# Fitting a helical minibinder to a KTSC domain

The surface this binder covers belongs to a KTSC domain-containing protein from the Terrabacteria group. It combines a charged helix, a methionine on a strand, loops of mixed polar and hydrophobic character, and a tail ending in lysine and tyrosine. The 92-residue minibinder lays two helices and a loop across it.

Target sequence: MILNIKEDRTMQMIDVDSSMLSSVGYDSATQTLRTVFNSGKTYDYFKVSQEVYDELIASESKGRYMRDEIIDMYSYQQVKRKSKY

Starting binder sequence: EIPYNLLNPEQKNERRLERLQHFLADSQGDLARFKRHRAEAAARIANPAGGDNLAEGQQDFKTLTRLIGKTKTDIAELKREIAEARAIVEAQ

Here is the predicted structure of the unmutated complex.
């Protein structure tokens, strides 16, 4: 019943080994890329295609991909979340 | 803010420099915050009020040391890319 609520039906948060990011996820229904930075800060990027997400996941350096292909090209919003540090 | 797809090439270069500079400043703030928290953890390790604080301080110190290292790497990469982006903007 109330225990069936999951983060989302199409978005999975995948842990990554990166100097910039801790995890990434994508919701194809809303075309929203969610990035969790090592700092604990979380940003949602909007109108991101599935193809761009697939390229980010496949990239050798996700931090470099973010700086080259994401941070200046999409509208975004910081998601307010508490960080331990 | 003007959507990216409506920017001309010169404006795209300027947007990129501005976004990189924003993330650099943000990362430098994170680095300073993590260093402060690590110093606090070190103080708890050196002067524990009780046994529980020692183990927690040791784990925090270890985690913050890893975060500081990752943040420094990210800052170095941002500085390199900013130098490249600035050169492009200054050339136009």
């Amino acid at each position: 019943m109330i225990l069936n609520i999951k983060e989302d039906r199409t978005m999975q948060m995948i842990d990554v080994d990166s100097s910039m990011l801790s995890s990434v996820g994508y919701d194809s229904a809303t075309q929203t890329l969610r990035t969790v930075f090592n700092s604990g800060k979380t940003y949602d990027y909007f109108k991101v295609s599935q193809e761009v997400y697939d390229e980010l996941i496949a990239s050798e350096s996700k931090g470099r991909y973010m700086r080259d292909e994401i941070i200046d090209m999409y509208s975004y919003q910081q998601v307010k979340r508490k960080s331990k540090y | 803010e003007i959507p990216y797809n409506l920017l001309n090439p010169e404006q795209k270069n300027e947007r990129r420099l501005e976004r990189l500079q924003h993330f650099l400043a943000d990362s430098q703030g994170d680095l300073a915050r993590f260093k402060r928290h690590r110093a606090e953890a070190a103080a708890r390790i050196a002067n524990p009020a009780g046994g529980d604080n020692l183990a927690e301080g040791q784990q925090d110190f270890k985690t913050l040391t890893r975060l500081i290292g990752k943040t420094k790497t990210d800052i170095a990469e941002l500085k390199r890319e900013i130098a490249e982006a600035r050169a492009i903007v200054e050339a136009q």

Nothing here has been assayed: the structures and all effects on binding are a model's predictions. Each variant is compared with the template, meaning the best design so far, which at first is the starting binder.

## The charged helix and the edges of the site

The first variant has arginine in place of Glu81, on the binder's second helix, and is predicted to bind far worse. Glu81 forms a salt bridge with target Arg67, although it also lies near the negative charge of target Asp68. The variant cannot be placed reliably on the target, plausibly because attraction to Arg67 turns into repulsion.

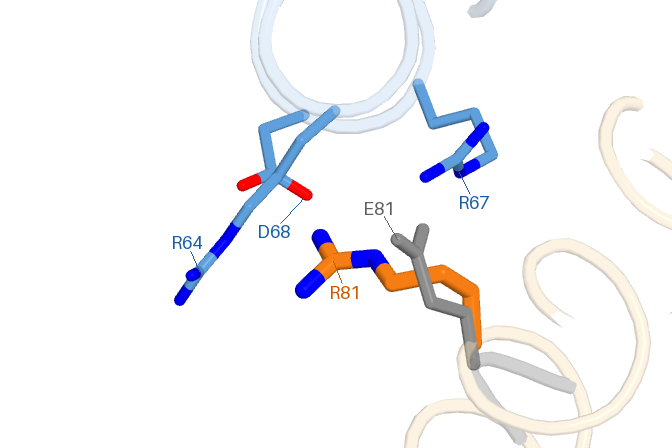
Arginine in place of Glu81, overlaid on the template's pose, with the old side chain gray, the new one orange and target Arg64, Arg67 and Asp68 blue. Dashes in these pictures mark polar contacts in a single prediction; the discussion ignores those that don't recur across predictions.

With leucine in place of Tyr4, in the binder's opening loop, predicted binding is reduced. Tyrosine rests against target Asp72 and Met73, whereas leucine reaches only Met73. The smaller side chain probably covers this edge less fully.

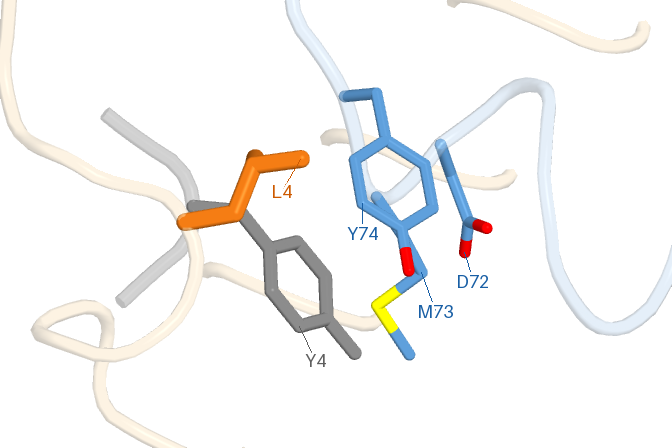
Leucine in place of Tyr4, with target Asp72, Met73 and Tyr74.

Phenylalanine in place of Leu64, on the second helix, gives a much poorer predicted binder. Leu64 is among the binder residues gathered around target Tyr85, and the variant has no dependable bound arrangement. Both side chains are hydrophobic, so the likely difficulty is fitting a larger, rigid ring beside the tyrosine.

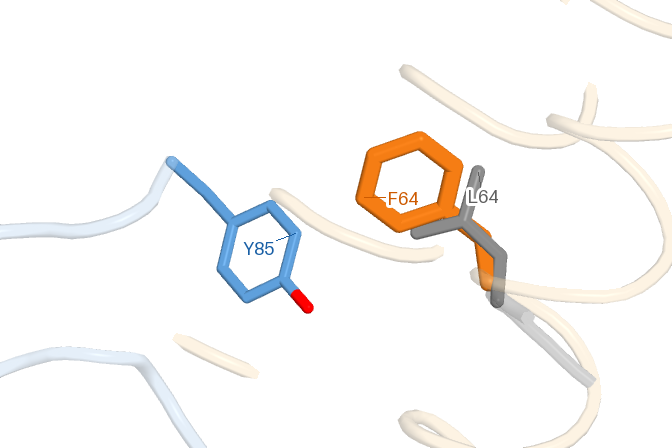
Phenylalanine in place of Leu64, with target Tyr85.

Glutamine in place of binder Glu81 leaves predicted binding essentially unchanged. Glutamine stays against target Arg67 and exchanges the salt bridge for hydrogen bonds to both Arg67 and Asp68. Elsewhere, binder Glu77 shifts its salt bridge from target Arg67 to Arg64, binder Arg16 pairs with target Asp72, and binder Lys70 meets target Ser19.

These exchanges appear to balance, suggesting that position 81 accepts a neutral polar side chain much more readily than a positive one. The template keeps its glutamate.

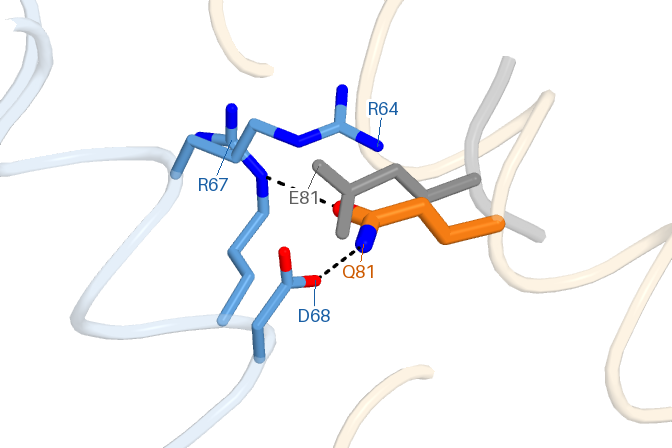
Glutamine in place of Glu81, with target Arg64, Arg67 and Asp68.

Valine in place of Arg19 and tyrosine in place of Asp26, both on the binder's first helix, sharply reduce predicted binding. Arg19 hydrogen-bonds to the backbone of target Ile71 and lies against Ile71, Asp72 and Tyr76, while Asp26 pairs with target Lys41. The model finds no convincing complex for the variant. Valine lacks arginine's reach and tyrosine lacks aspartate's charge, so either could be responsible.

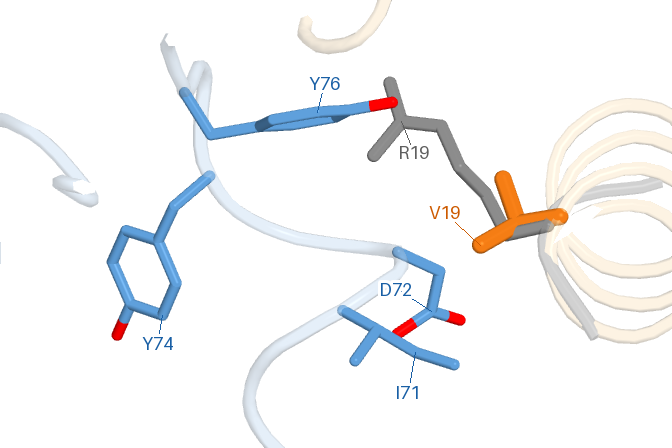
Valine in place of Arg19, overlaid on the template's pose, with target Ile71, Asp72, Tyr74 and Tyr76.

## The second helix's periphery and the opening loop

A variant with alanine in place of both Lys62 and Arg80, on the binder's second helix, is predicted to bind better. Neither position touches the target steadily, before or after, although a hydrogen bond appears between binder Asp30 and target Ser39. Contacts at the mutated sites do not explain the gain. Alanine favors helices, and shedding positive charge may suit a site bearing several arginines and lysines, but both ideas are inferences. The two alanines enter the template together.

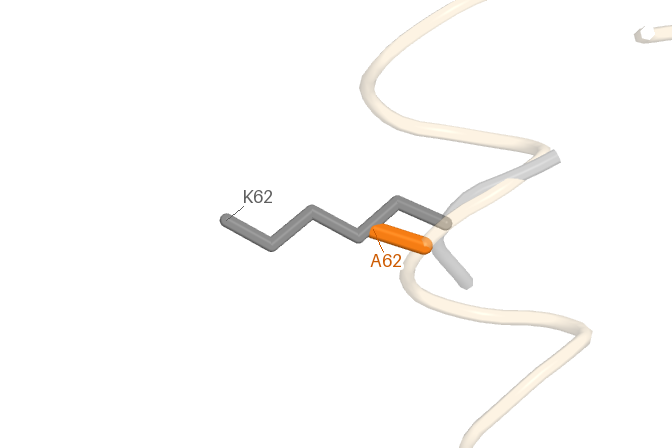
Alanine in place of Lys62, with no target residue near enough to be drawn.

With aspartate in place of binder Tyr4, predicted binding is greatly reduced. The ring that lies against target Asp72 and Met73 is gone, and the binder's placement becomes uncertain. Aspartate may be too short to cover Met73, while also bringing a negative charge toward Asp72.

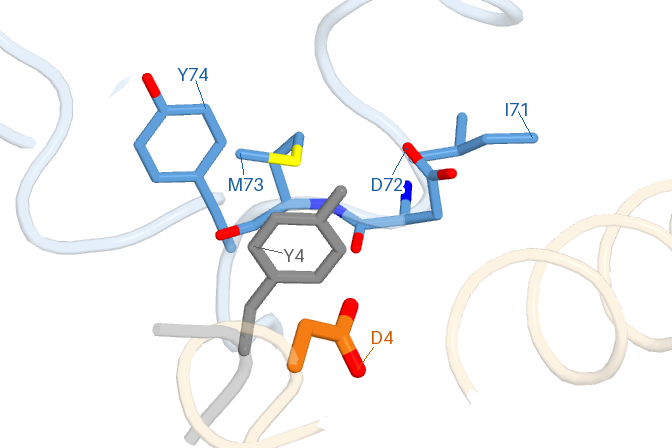
Aspartate in place of Tyr4, with target Ile71, Asp72, Met73 and Tyr74.

## The first helix and the target's loops

Methionine in place of binder Arg19, combined with serine in place of Asp60 on the second helix, makes a far poorer predicted binder. In this template, Arg19 hydrogen-bonds to the backbones of target Ile71 and Tyr74. Asp60 holds the target's tail through a salt bridge to Lys84 and a hydrogen bond to Tyr85.

No reliable complex emerges. Methionine is long but cannot donate arginine's hydrogen bonds, and serine cannot form a salt bridge, so the loss may arise at either site or both.

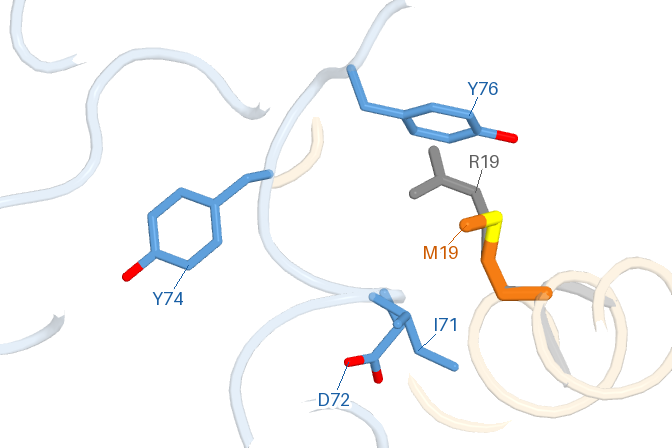
Methionine in place of Arg19, overlaid on the template's pose, with target Ile71, Asp72, Tyr74 and Tyr76.

The variant with serine in place of Phe34, on the first helix, is predicted to bind much worse. Phe34 presses against target Ser39 and Tyr85, and without it the model cannot settle on a binding position. A small polar side chain presumably leaves empty much of the space that the ring fills.

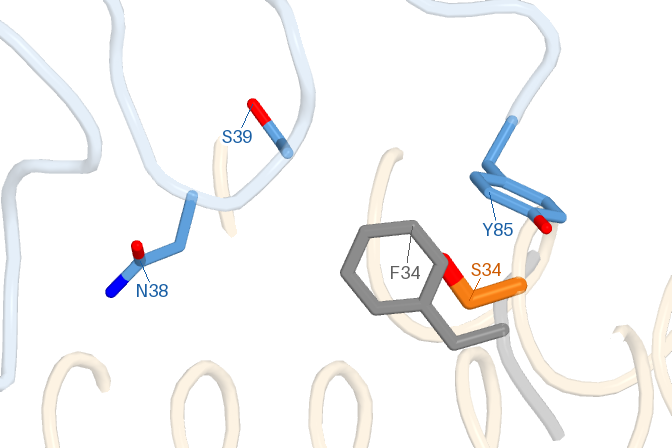
Serine in place of Phe34, with target Asn38, Ser39 and Tyr85.

Glutamine in place of Glu1, in the opening loop, and aspartate in place of Phe23, on the first helix, reduce predicted binding severely. Glu1 has no lasting target contact, but Phe23 sits on a hydrophobic patch formed by target Phe37, Tyr43 and Ile71. The variant has no trustworthy placement. Burying a charge against such a patch is usually costly, which makes aspartate the likelier cause, though the pair does not isolate it.

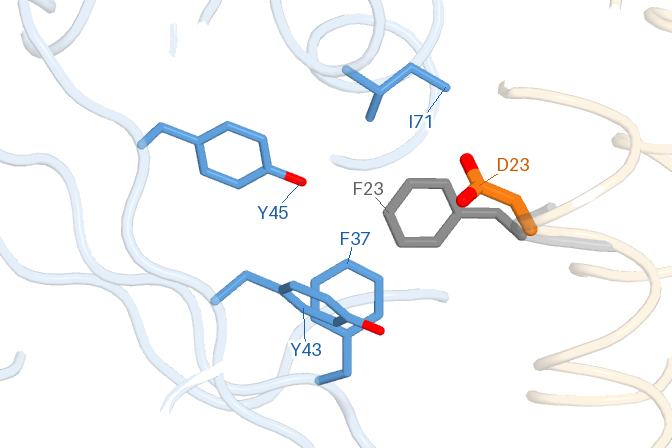
Aspartate in place of Phe23, overlaid on the template's pose, with target Phe37, Tyr43, Tyr45 and Ile71.

Glycine in place of Arg15 and leucine in place of Phe34, both on the first helix, yield a much poorer predicted binder. Arg15 only grazes target Asp72, while Phe34 supports target Ser39 and Tyr85. How the variant would sit is unclear. Glycine may loosen the helix, and leucine may be an inadequate substitute for a flat ring.

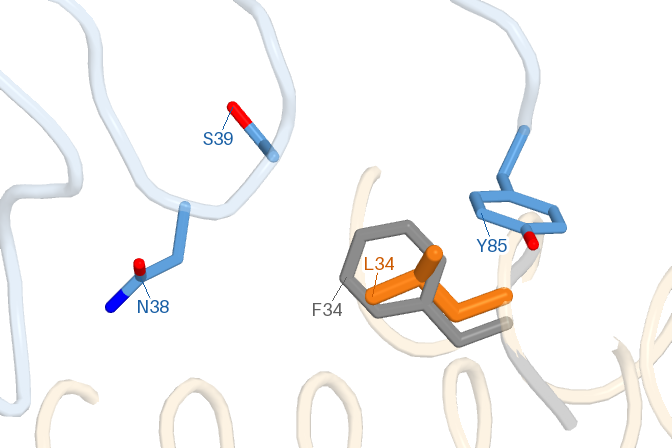
Leucine in place of Phe34, overlaid on the template's pose, with target Asn38, Ser39 and Tyr85.

With asparagine in place of Tyr4 and tryptophan in place of Asp26, the binder is predicted to bind far worse. The mutations remove the ring beside target Asp72 and Met73 and the charge that pairs with target Lys41, and no well-defined complex results. Tryptophan's bulk could add crowding, but its effect cannot be separated from asparagine's.

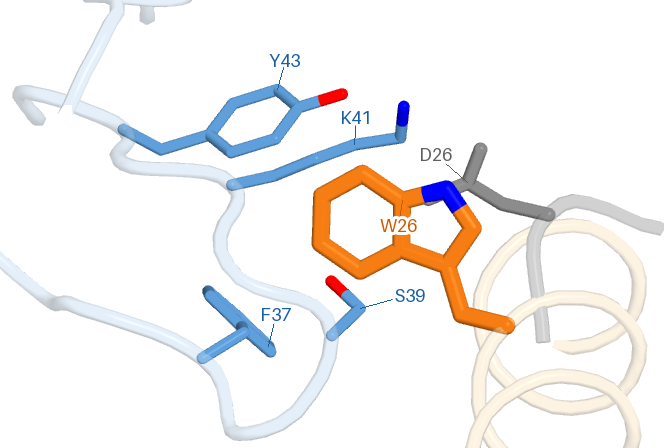
Tryptophan in place of Asp26, with target Phe37, Ser39, Lys41 and Tyr43.

Valine in place of Arg19 and tyrosine in place of Asp26 come up again, now on the template carrying the two alanines, and predicted binding is greatly reduced. Neither the hydrogen bonds from Arg19 to the target backbone nor the salt bridge to target Lys41 can be made by the new side chains. Placement is again unreliable, so the alanines evidently do not offset this pair.

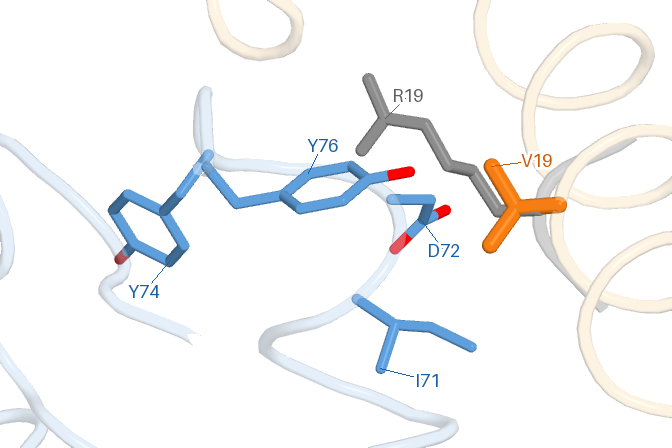
Valine in place of Arg19, superimposed on the template's pose, with target Ile71, Asp72, Tyr74 and Tyr76.

Glutamate in place of Tyr4, together with isoleucine in place of Phe23, produces a far better predicted binder. Glu4 keeps the contact with target Met73 but not Asp72. Ile23 stays on target Ile71, leaves Phe37 and Tyr43, and now meets Arg67.

Contacts shift along the first helix too. Binder Arg19 moves its hydrogen bond from the backbone of target Ile71 to that of Arg67. Binder Arg16 gives up its own bond there, loses touch with target Asp72 and comes near the like charge of target Arg64. Binder Arg33 gains a hydrogen bond to the backbone of target Ser39.

One reading is that a smaller hydrophobic residue at position 23 lets the helix settle differently, while glutamate, being longer than aspartate, can still reach Met73. Neither mutation is tested alone, so the credit belongs to the pair, and both join the template.

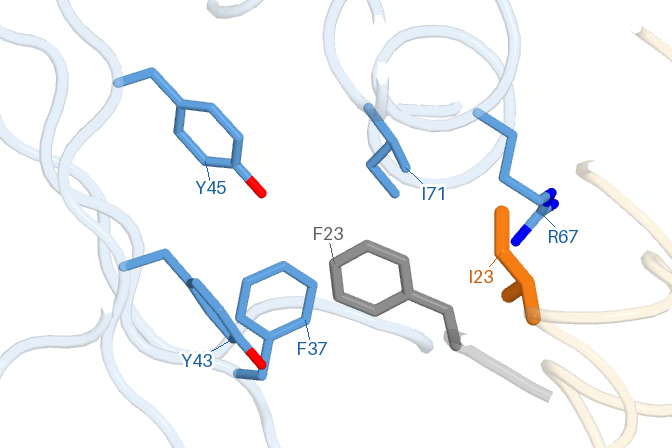
Isoleucine in place of Phe23, with target Phe37, Tyr43, Tyr45, Arg67 and Ile71.

## The second helix's contact face

Tyrosine in place of binder Leu78 sharply reduces predicted binding. Leu78 leans on target Arg67, whose long side chain offers a nonpolar stem as well as a charged tip. The variant cannot be positioned with any certainty, perhaps because tyrosine is too large for this space.

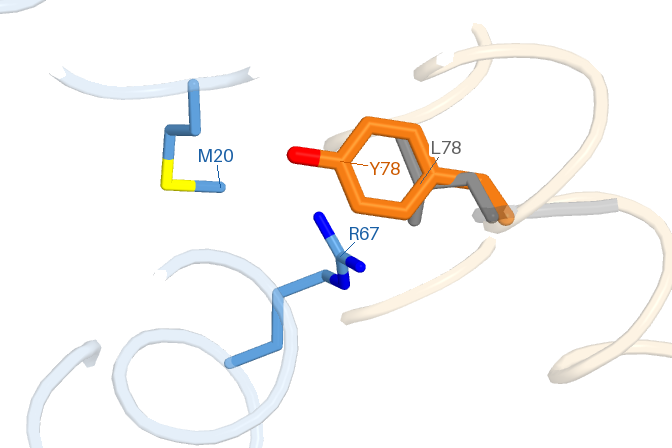
Tyrosine in place of Leu78, overlaid on the template's pose, with target Met20 and Arg67.

A binder with glycine in place of Asp60 and alanine in place of Leu64 is predicted to bind much worse. Both original residues touch target Tyr85, and Asp60 also hydrogen-bonds to it and pairs with target Lys84. The model offers no dependable arrangement for the variant. Trimming both side chains probably removes support for the target's tail, and glycine may also weaken the helix.

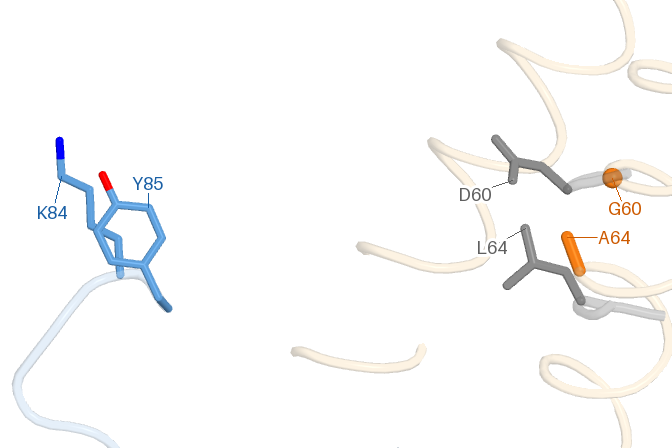
Glycine in place of Asp60 and alanine in place of Leu64, with target Lys84 and Tyr85.

With leucine in place of binder Asp74, predicted binding is improved. Aspartate touches target Ser19 and Met20, hydrogen-bonds to Ser19 and forms a salt bridge with target Arg67. Leucine gives up both polar interactions but stays against Ser19 and Met20. Binder Ile23 now also reaches Met20, and binder Asp30 rests against target Ser39.

A hydrophobic neighbor probably suits the methionine better than a charge does, especially as binder Glu77 and Glu81 both pair with Arg67 in this variant. The leucine is carried forward.

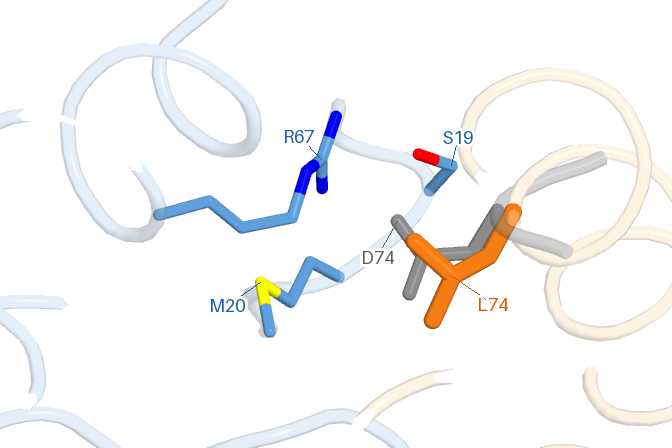
Leucine in place of Asp74, with target Ser19, Met20 and Arg67.

## The whole interface

The best design overall differs from the start by Glu4, Ile23, Ala62, Leu74 and Ala80. It is predicted to bind far better than the starting binder, and its interface is modelled with confidence.

Final binder sequence: EIPENLLNPEQKNERRLERLQHILADSQGDLARFKRHRAEAAARIANPAGGDNLAEGQQDFATLTRLIGKTKTLIAELKAEIAEARAIVEAQ

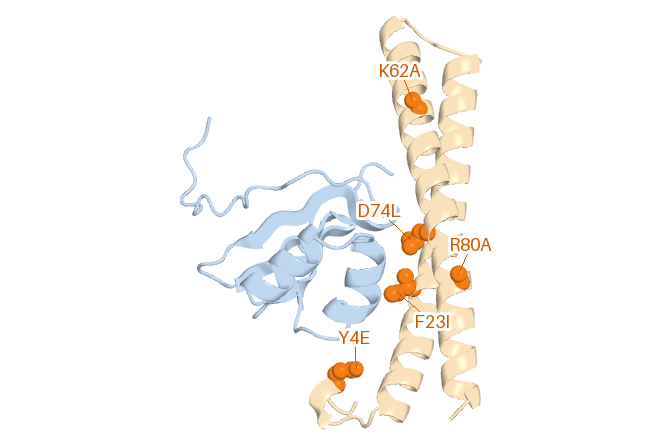
The final complex, with the target pale blue, the binder pale orange and the side chains that differ from the start shown as orange spheres.

At the center of the site, the predictions favor medium-sized aliphatic side chains: binder Leu20, Ile23, Leu74 and Leu78 together cover target Met20 and Arg67. Around them, they favor complementary charges. Binder Glu77 and Glu81 pair with target Arg67, binder Glu84 with target Arg64, binder Arg16 with target Asp68, and binder Lys70 with target Asp17. Glutamine serves about as well as glutamate at position 81.

At the target's tail, the favored arrangement surrounds Tyr85 with binder Phe34, His37, Thr63, Leu64 and Leu67, while binder Asp60 engages both Lys84 and Tyr85. On the other side of the site, it keeps a long hydrogen-bond donor, arginine, at position 19, and a side chain at position 4 that reaches target Met73. Glutamate is supported there only in combination with Ile23.

The predictions argue against arginine at binder position 81, aromatic rings at 64 or 78, serine at 34, and leucine or aspartate at 4. On the less direct evidence of paired mutations, they also disfavor aspartate at 23, large rings at 26, glycine in the helices, and the loss of Arg19 or Asp60.